The binder, a nanobody, covers a mostly helical surface on a carboxymuconolactone decarboxylase family protein from Antribacter. Nonpolar patches on this surface lie among charged and amide side chains.

Target sequence: MAENLRHDEAFRKASVDRGLEVIDRIGSPGVRNLVAALEDVAPELGYQILGWGYGELYESEHVTPRDRQLVTIGMLGAMGGCEPELRLHIDTALNVGITREQIAEIVVQVAGYAGIPRAVNMAMVAKEIYAARDAAAS

Starting binder, numbered sequentially along its chain: QVQLVESGGGLVRPGGSLRLSCAASGSITSDITMGWYRQAPGKQRELVARIATGGSITYADSVKGRFTISRDNAKNAVYLQMNSLKPEDTAVYYCNAVDEEDFYPTYWGQGTQVTVSS

Co-folded model of the target and the binder:
């Protein structure tokens, strides 16, 4: 088992194409710019984010893209130190129809499983995203 | 902090045309990629078109050949010419901006309604 399909050029291109379609469909514009920003530093990480993270992971039929955002923001909140990614994924969560009330419930669940400081930090990131959206309305 | 001001939405008949406009203002210290997303009731917010400062353009497959995105870099403005409109184009259209050096805030406009109905 020495060969990994992720080194096959045709497989990599197909995965990237699927990943682009996913991020465009779920309203996650920051991912394109993130991958572009990684090109001169860690291009393989850019591939893994786009081709594998979106292009392969989101192929699963058992966890919808919407439900993945709930799981993802919960994990990022619980880990801590992931605030840039948490901002991106909270924004995407709103774009796929997750409500602010639902995000608040995830914050409380993080408090129960990962502690109040992680939950507070997560809540402040959510507040930041909401403020940006509310400012657009004025 | 970047503010996006949209205009140009409205009601048109199938086959008609509309032009959307969006201008960015505020603290713009680096290049921004601008674009349009749309969201119909019960649907996710999806890409329509995006254009980078360098001129790179992406269109959703569903609008290729009918919509044209353009930008005025001096005004930090982006435009969407929508031709041959169809009922499935009915949605709220949102202007979007992403800092090309700091993608972790992305900015959204308030949205402008486009309705294609006979």
């Amino acid at each position: 088992m020495a060969e990994n399909l992720r080194h096959d050029e045709a497989f990599r291109k197909a995965s990237v194409d699927r990943g682009l379609e996913v991020i465009d469909r779920i309203g996650s514009p920051g991912v394109r710019n993130l991958v572009a920003a990684l090109e001169d530093v860690a291009p393989e990480l850019g591939y893994q984010i786009l081709g594998w993270g979106y292009g392969e992971l989101y192929e699963s039929e058992h966890v919808t893209p919407r439900d993945r955002q709930l799981v993802t923001i919960g994990m990022l909140g619980a880990m801590g130190g992931c605030e840039p990614e948490l901002r991106l994924h909270i924004d995407t969560a709103l774009n796929v129809g997750i409500t602010r009330e639902q995000i608040a419930e995830i914050v409380v669940q993080v408090a129960g499983y990962a502690g109040i400081p992680r939950a507070v930090n997560m809540a402040m990131v959510a507040k930041e995203i909401y403020a940006a959206r509310d400012a657009a309305a004025s | 902090q970047v503010q996006l001001v949209e205009s140009g939405g409205g009601l048109v008949r199938p086959g008609g045309s509309l032009r959307l406009s969006c201008a960015a203002s505020g603290s713009i210290t680096s290049d921004i990629t601008m674009g349009w997303y749309r969201q119909a009731p019960g649907k996710q917010r999806e890409l329509v078109a995006r254009i980078a400062t360098g001129g790179s353009i992406t269109y959703a497959d569903s609008v290729k050949g009918r919509f044209t995105i353009s930008r005025d870099n001096a005004k930090n403005a982006v435009y969407l010419q929508m031709n041959s409109l169809k009922p499935e184009d009915t949605a709220v259209y949102y202007c979007n901006a992403v800092d090309e050096e700091d993608f972790y805030p992305t900015y959204w406009g308030q949205g402008t309604q486009v309705t294609v109905s006979s």

The binder's framework meets target residues including Asp24, Gly27, Pro29, Asp91 and Asn95, while its CDR3 loop reaches Asn33, Leu34, Pro84, Glu85 and Leu88. All structures and binding effects here are computed, not measured. Each trial is compared with the baseline, the best design so far.

## Trial 1

Q: What does P105L do in CDR3?

A: It is predicted to be beneficial. Binder Pro105 has no stable contact with the target, whereas leucine packs against target Arg87. The longer nonpolar side chain probably suits the hydrocarbon portion of that arginine. Leu105 enters the baseline.

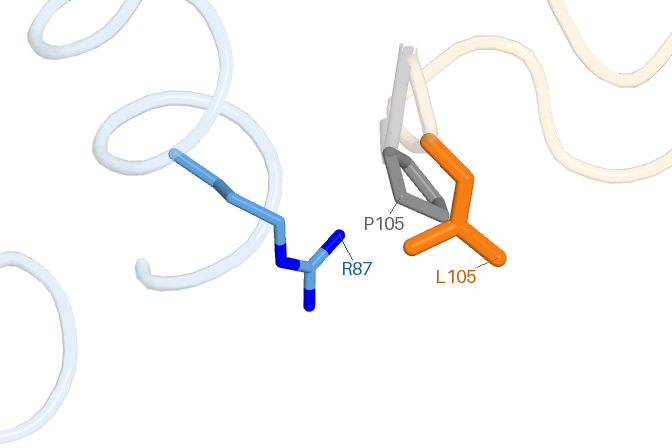
P105L beside target Arg87, with the old side chain gray, the new one orange and the target blue. Here and below, any dashes link polar atoms that lie close in one sampled model; the description keeps to bonds found in a majority of the models.

## Trial 2

Q: How do N96S and D102N fare together in CDR3?

A: The calculation strongly disfavors them. Binder Asn96 rests on target Pro29, a contact the shorter serine loses. Asn102 gains a hydrogen bond to target Arg87, but binder Arg50 and Thr106 lose theirs to target Asn33 and Asp91. The losses may outweigh the gain, although this pair cannot show which substitution is responsible. Neither is kept.

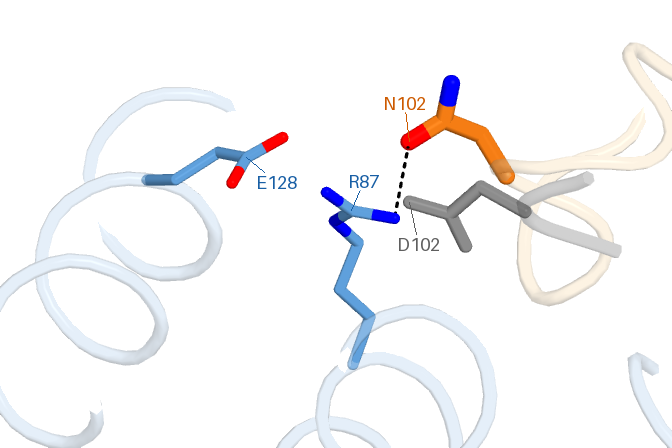
D102N with target Arg87 and Glu128, the old binder overlaid on the new pose.

## Trial 3

Q: What follows from V98N in CDR3?

A: It is expected to enhance affinity. Binder Val98 lies against target Pro29 and Asn33. Asparagine keeps the proline contact and hydrogen-bonds to Asn33, suggesting that a compact amide suits this partly polar spot. The hydrogen bonds from binder Arg50 and Thr106 disappear here too, so their loss alone is unlikely to explain trial 2. Asn98 is carried forward.

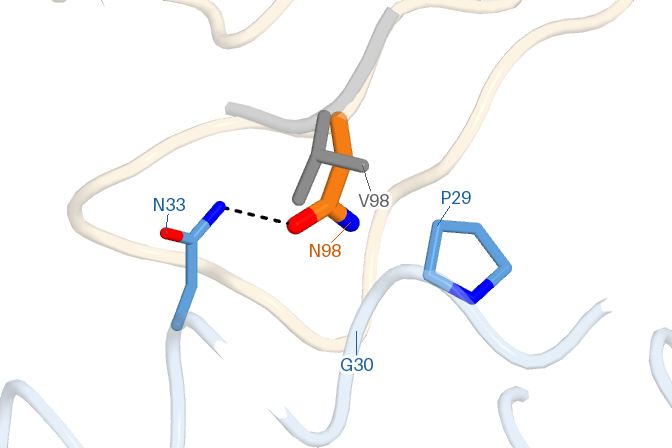
V98N with target Pro29, Gly30 and Asn33.

## Trial 4

Q: What happens when Y104W enlarges a CDR3 ring?

A: The substitution is predicted to be neutral. Binder Tyr104 packs against target Pro84, Glu85 and Leu88 and hydrogen-bonds to Glu85. Tryptophan keeps the packing and reaches target Leu34 but gives up the bond, apparently an even trade. Tyr104 stays.

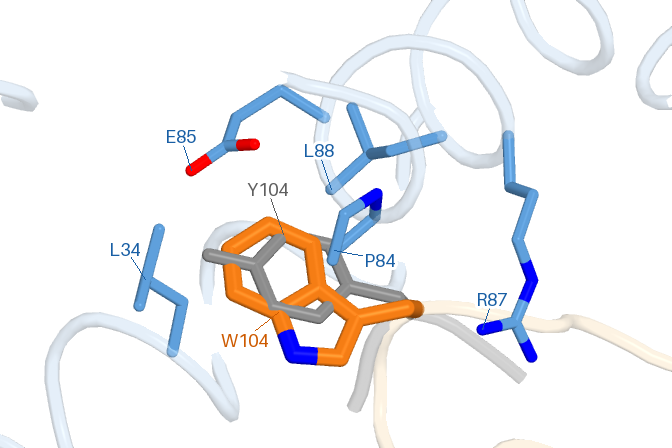
Y104W with target Leu34, Pro84, Glu85 and Leu88.

## Trial 5

Q: What is the effect of R50K in CDR2 with D99P in CDR3?

A: The pair is predicted to be highly deleterious. In the baseline, binder Arg50 lies against target Arg32 despite their like charges, and binder Asp99 only grazes target Asn33. The variant cannot be placed reliably on the target, so its contacts are unknown. Lysine lacks arginine's flat end group and proline restricts the backbone, and either could matter. Both are dropped.

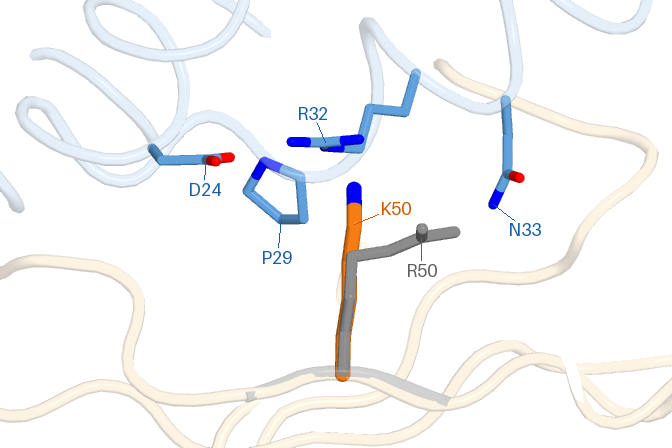
R50K near target Arg32 and Asn33, with the variant overlaid on the earlier pose.

## Trial 6

Q: How does CDR3 respond to N98Y?

A: A large loss of affinity is expected. Tyrosine touches target Pro29 and Asn33 but lacks the hydrogen bond that binder Asn98 makes to Asn33. Binder Thr33 also loses its bond to that residue. The ring may be too bulky for this polar arrangement, and Asn98 remains.

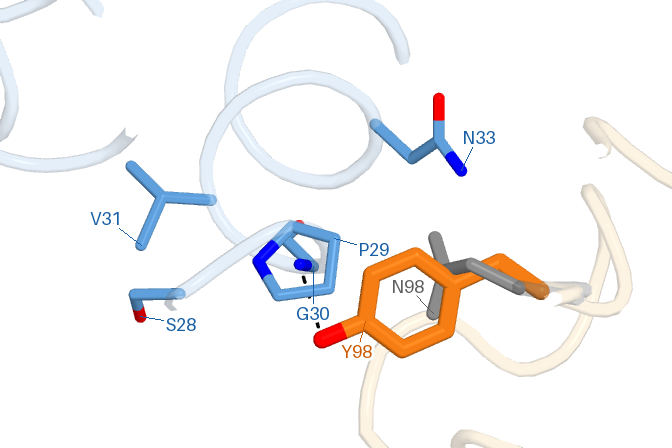
N98Y with target Pro29, Gly30 and Asn33.

## Trial 7

Q: What comes of combining Y104H and T106Y in CDR3?

A: They are strongly disfavored by the calculation. Binder His104 touches only target Pro84, giving up Glu85 and Leu88. Binder Thr106 merely brushes target Pro29 and Asp91, while Tyr106 packs against Gly30, Leu88 and Asp91 and hydrogen-bonds to Asp91 and the Leu88 backbone. New contacts thus do not guarantee improvement. Either substitution could carry the cost, and neither is retained.

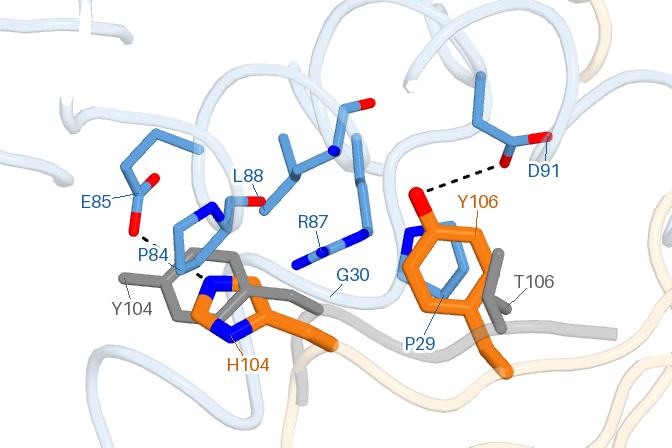
Y104H and T106Y with target Gly30, Pro84, Glu85, Leu88 and Asp91.

## Trial 8

Q: What do T58N in CDR2 and Y104F in CDR3 do together?

A: Predicted affinity is essentially unchanged. Binder Thr58 scarcely reaches target Asp24 and Arg32, whereas asparagine packs against Arg32 and hydrogen-bonds to it. Binder Phe104 still covers target Pro84, Glu85 and Leu88, without the bond to Glu85. The ring seems to matter more than its hydroxyl, though the two substitutions could offset each other. The baseline stands.

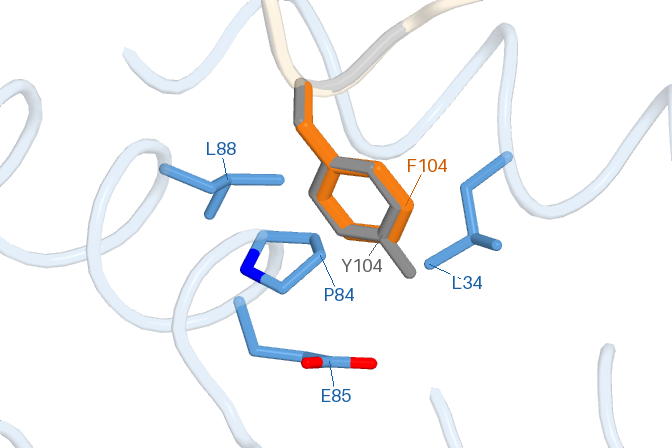
Y104F with target Leu34, Pro84, Glu85 and Leu88.

## Trial 9

Q: What happens when T58K adds a positive charge to CDR2?

A: It is expected to reduce affinity sharply. In place of threonine's marginal contacts, binder Lys58 forms a salt bridge with target Glu21 but also sits near the positive target Arg32. Binder Asn96 loses its contact with target Pro29. Repulsion and lost packing plausibly outweigh the salt bridge. Thr58 stays.

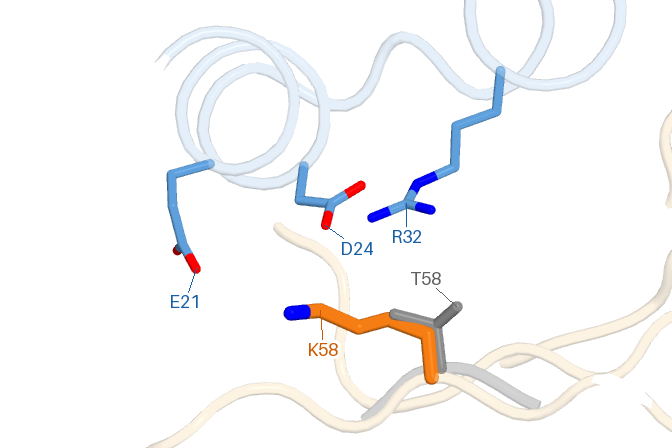
T58K with target Glu21, Asp24 and Arg32.

## Trial 10

Q: How does E100N in CDR3 fare?

A: The calculation disfavors it. Binder Glu100 only skims target Asn33, and asparagine makes no lasting contact. Elsewhere, binder Thr33 loses its hydrogen bond to Asn33, and binder Asn96 and Asn98 no longer rest on target Pro29. This suggests an indirect effect on how the loop sits. Glu100 is retained.

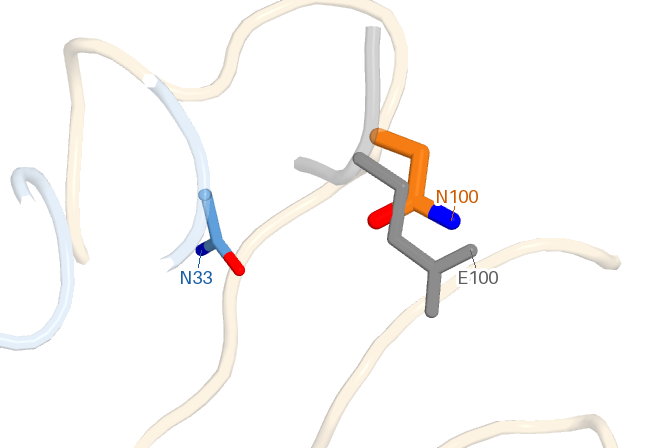
E100N with target Asn33.

## Trial 11

Q: What about E100Q at the same position?

A: It is predicted to be strongly deleterious. Glutamine has no stable target contact, and the same contacts vanish as with E100N, although binder Asn98, Tyr104 and Trp108 gain packing against target Asn33, Leu34 and Asn95, respectively. Both amides remove a negative charge, which may therefore matter, but the contacts do not explain why glutamine fares so badly. The baseline is unchanged.

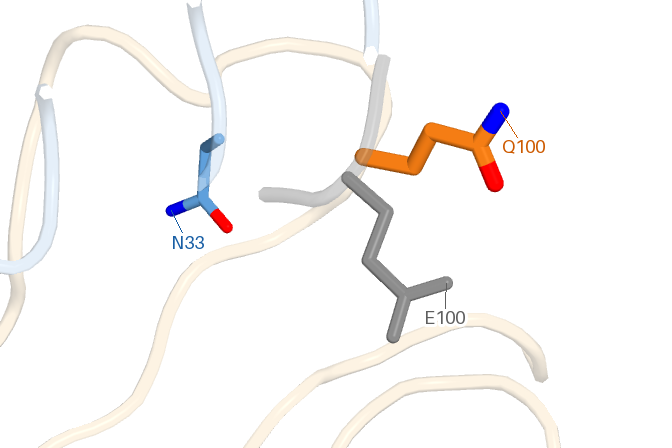
E100Q with target Asn33.

## Trial 12

Q: What results when N98D and Y104K put charges into CDR3?

A: The pair is heavily disfavored by the calculation and is discarded. No dependable complex emerges. In the baseline, binder Asn98 meets target Pro29 and Asn33, and binder Tyr104 covers target Pro84, Glu85 and Leu88. Burying a charge at either partly nonpolar site could be costly, but the effects cannot be separated.

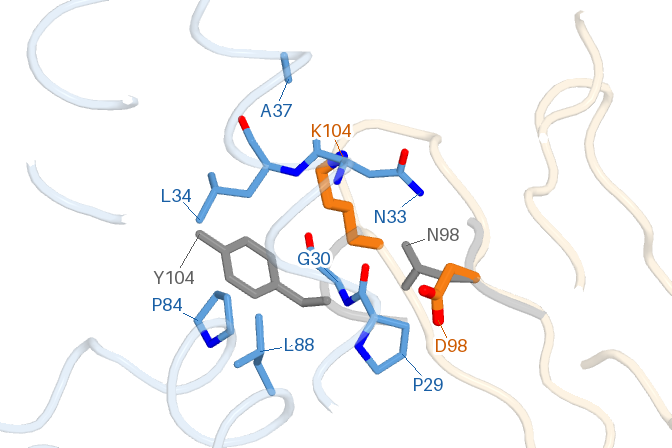
N98D and Y104K near target Pro29, Asn33, Pro84 and Leu88, with the variant overlaid on the earlier pose.

## Trial 13

Q: How do the neighboring CDR3 substitutions D102N and F103Y fare?

A: Together they are favored by the calculation. Binder Phe103 contacts target Asn33, Leu34 and Ala37. Tyr103 instead spans Gly30, Asn33, Leu34, Glu85 and Leu88 and hydrogen-bonds to Glu85. Binder Tyr104 trades Glu85 and Leu88 for target Arg87, while binder Asn98 and Asp99 gain backbone hydrogen bonds to Asn33.

Position 102 has no stable contact before or after, so tyrosine is the likelier contributor, though it is not tested alone. Tolerance of Asn102 here also casts suspicion on N96S in trial 2. Asn102 and Tyr103 join the baseline.

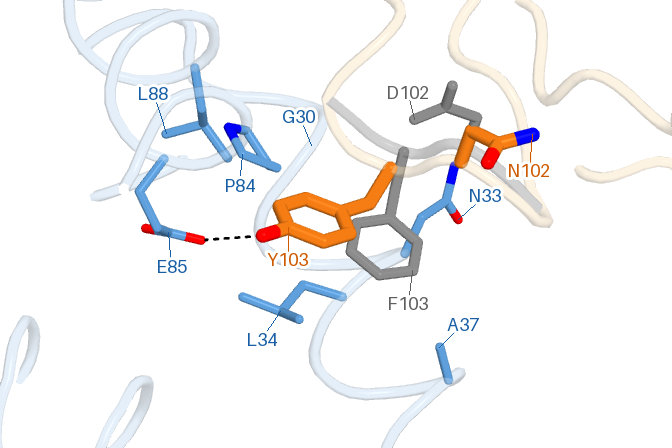
D102N and F103Y with target Gly30, Asn33, Leu34, Glu85 and Leu88.

## Trial 14

Q: What is the effect of Y103H with T106R in CDR3?

A: A steep fall in affinity is expected, and the variant has no trustworthy modelled position. Histidine may be too small to span target Leu34, Glu85 and Leu88 as binder Tyr103 does. Arginine may be too long for the spot where binder Thr106 now rests on target Asp91, despite the complementary charge. Neither idea is tested separately, and both substitutions are dropped.

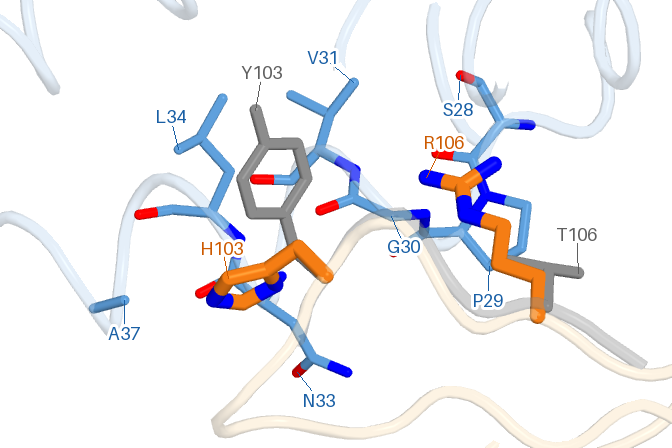
Y103H and T106R near target Pro29, Gly30, Asn33 and Leu34, with the variant overlaid on the earlier pose.

## Trial 15

Q: What does T106Y do alone in CDR3?

A: It is predicted to be severely deleterious. Binder Thr106 packs against target Asp91, but with tyrosine the binding arrangement becomes uncertain. A large ring may not fit this loop conformation, and it may also have contributed to the result of trial 7, on an earlier baseline. Thr106 stays.

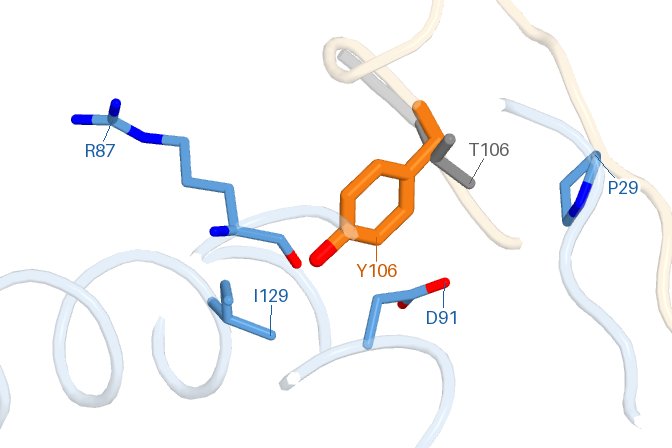
T106Y near target Pro29, Arg87 and Asp91, with the variant overlaid on the earlier pose.

## Trial 16

Q: What does R50K do alone in CDR2?

A: The calculation strongly disfavors it and yields no reliable complex. Lysine preserves the charge, so shape is the likelier issue: the flat guanidinium group of binder Arg50 may stack against target Arg32 as lysine cannot. R50K could account for trial 5, leaving the effect of D99P unknown. Arg50 remains.

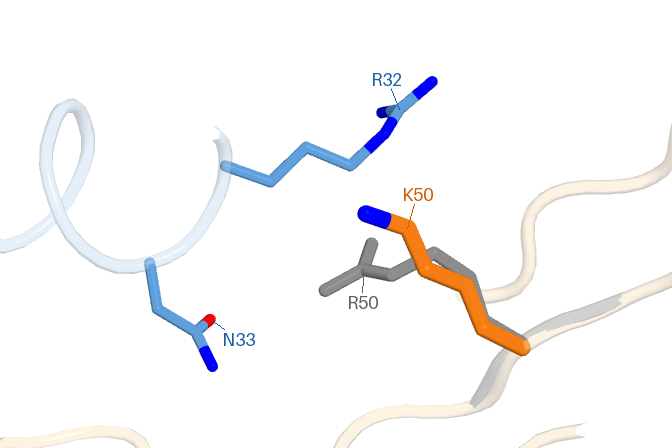
R50K near target Arg32 and Asn33, with the variant overlaid on the earlier pose.

## Trial 17

Q: What follows from Y103G in CDR3?

A: It is expected to reduce affinity. Binder Gly103 only brushes target Gly30, Asn33 and Leu34, and lacks tyrosine's contacts with Glu85 and Leu88. Binder Tyr104 exchanges target Arg87 for Leu34, binder Asn98 packs against Asn33, and binder Gln44 hydrogen-bonds to the backbone of target Arg25. These adjustments seem not to make up for the missing ring, and Tyr103 is kept.

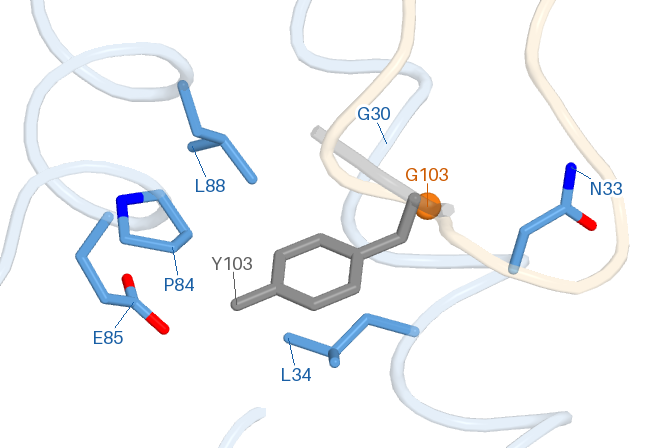
Y103G with target Gly30, Asn33, Leu34, Glu85 and Leu88.

## The resulting design

The best design comes from trial 13 and carries P105L, V98N, D102N and F103Y. The calculation strongly favors it over the start and models its interface with confidence.

Final sequence: QVQLVESGGGLVRPGGSLRLSCAASGSITSDITMGWYRQAPGKQRELVARIATGGSITYADSVKGRFTISRDNAKNAVYLQMNSLKPEDTAVYYCNANDEENYYLTYWGQGTQVTVSS

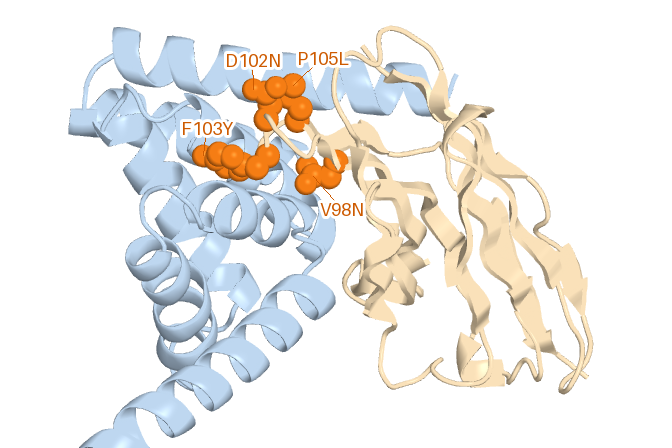
The final complex, with the target pale blue, the binder pale orange and side chains that differ from the start as orange spheres.

## What this target wants

The predictions favor aromatic residues at binder positions 103 and 104. Tyr103 bridges the target's Leu34 and Leu88 surfaces and hydrogen-bonds to Glu85. Position 104 covers target Pro84 and, on an earlier baseline, accepts tryptophan or, alongside T58N, phenylalanine. Compact amides at binder positions 96 and 98 suit target Pro29, with Asn98 also bonding to target Asn33. Leucine is preferred to proline at 105, although its contact with target Arg87 does not persist in the final model.

The predictions also favor keeping binder Arg50 against target Arg32, the small Thr106 against target Asp91, and Glu100 despite its minimal contact. Framework residues Tyr37, Arg45, Leu47 and Trp108 supply packing or hydrogen bonds in both the starting and final models, but their preferences are untested.

The substitutions to avoid, by these calculations, are lysine at binder position 50 or 58, tyrosine at 98 or 106, neutral amides at 100 and glycine at 103. Serine at 96, aspartate at 98, histidine at 103, histidine or lysine at 104 and arginine at 106 are suspect, but only on the evidence of paired substitutions.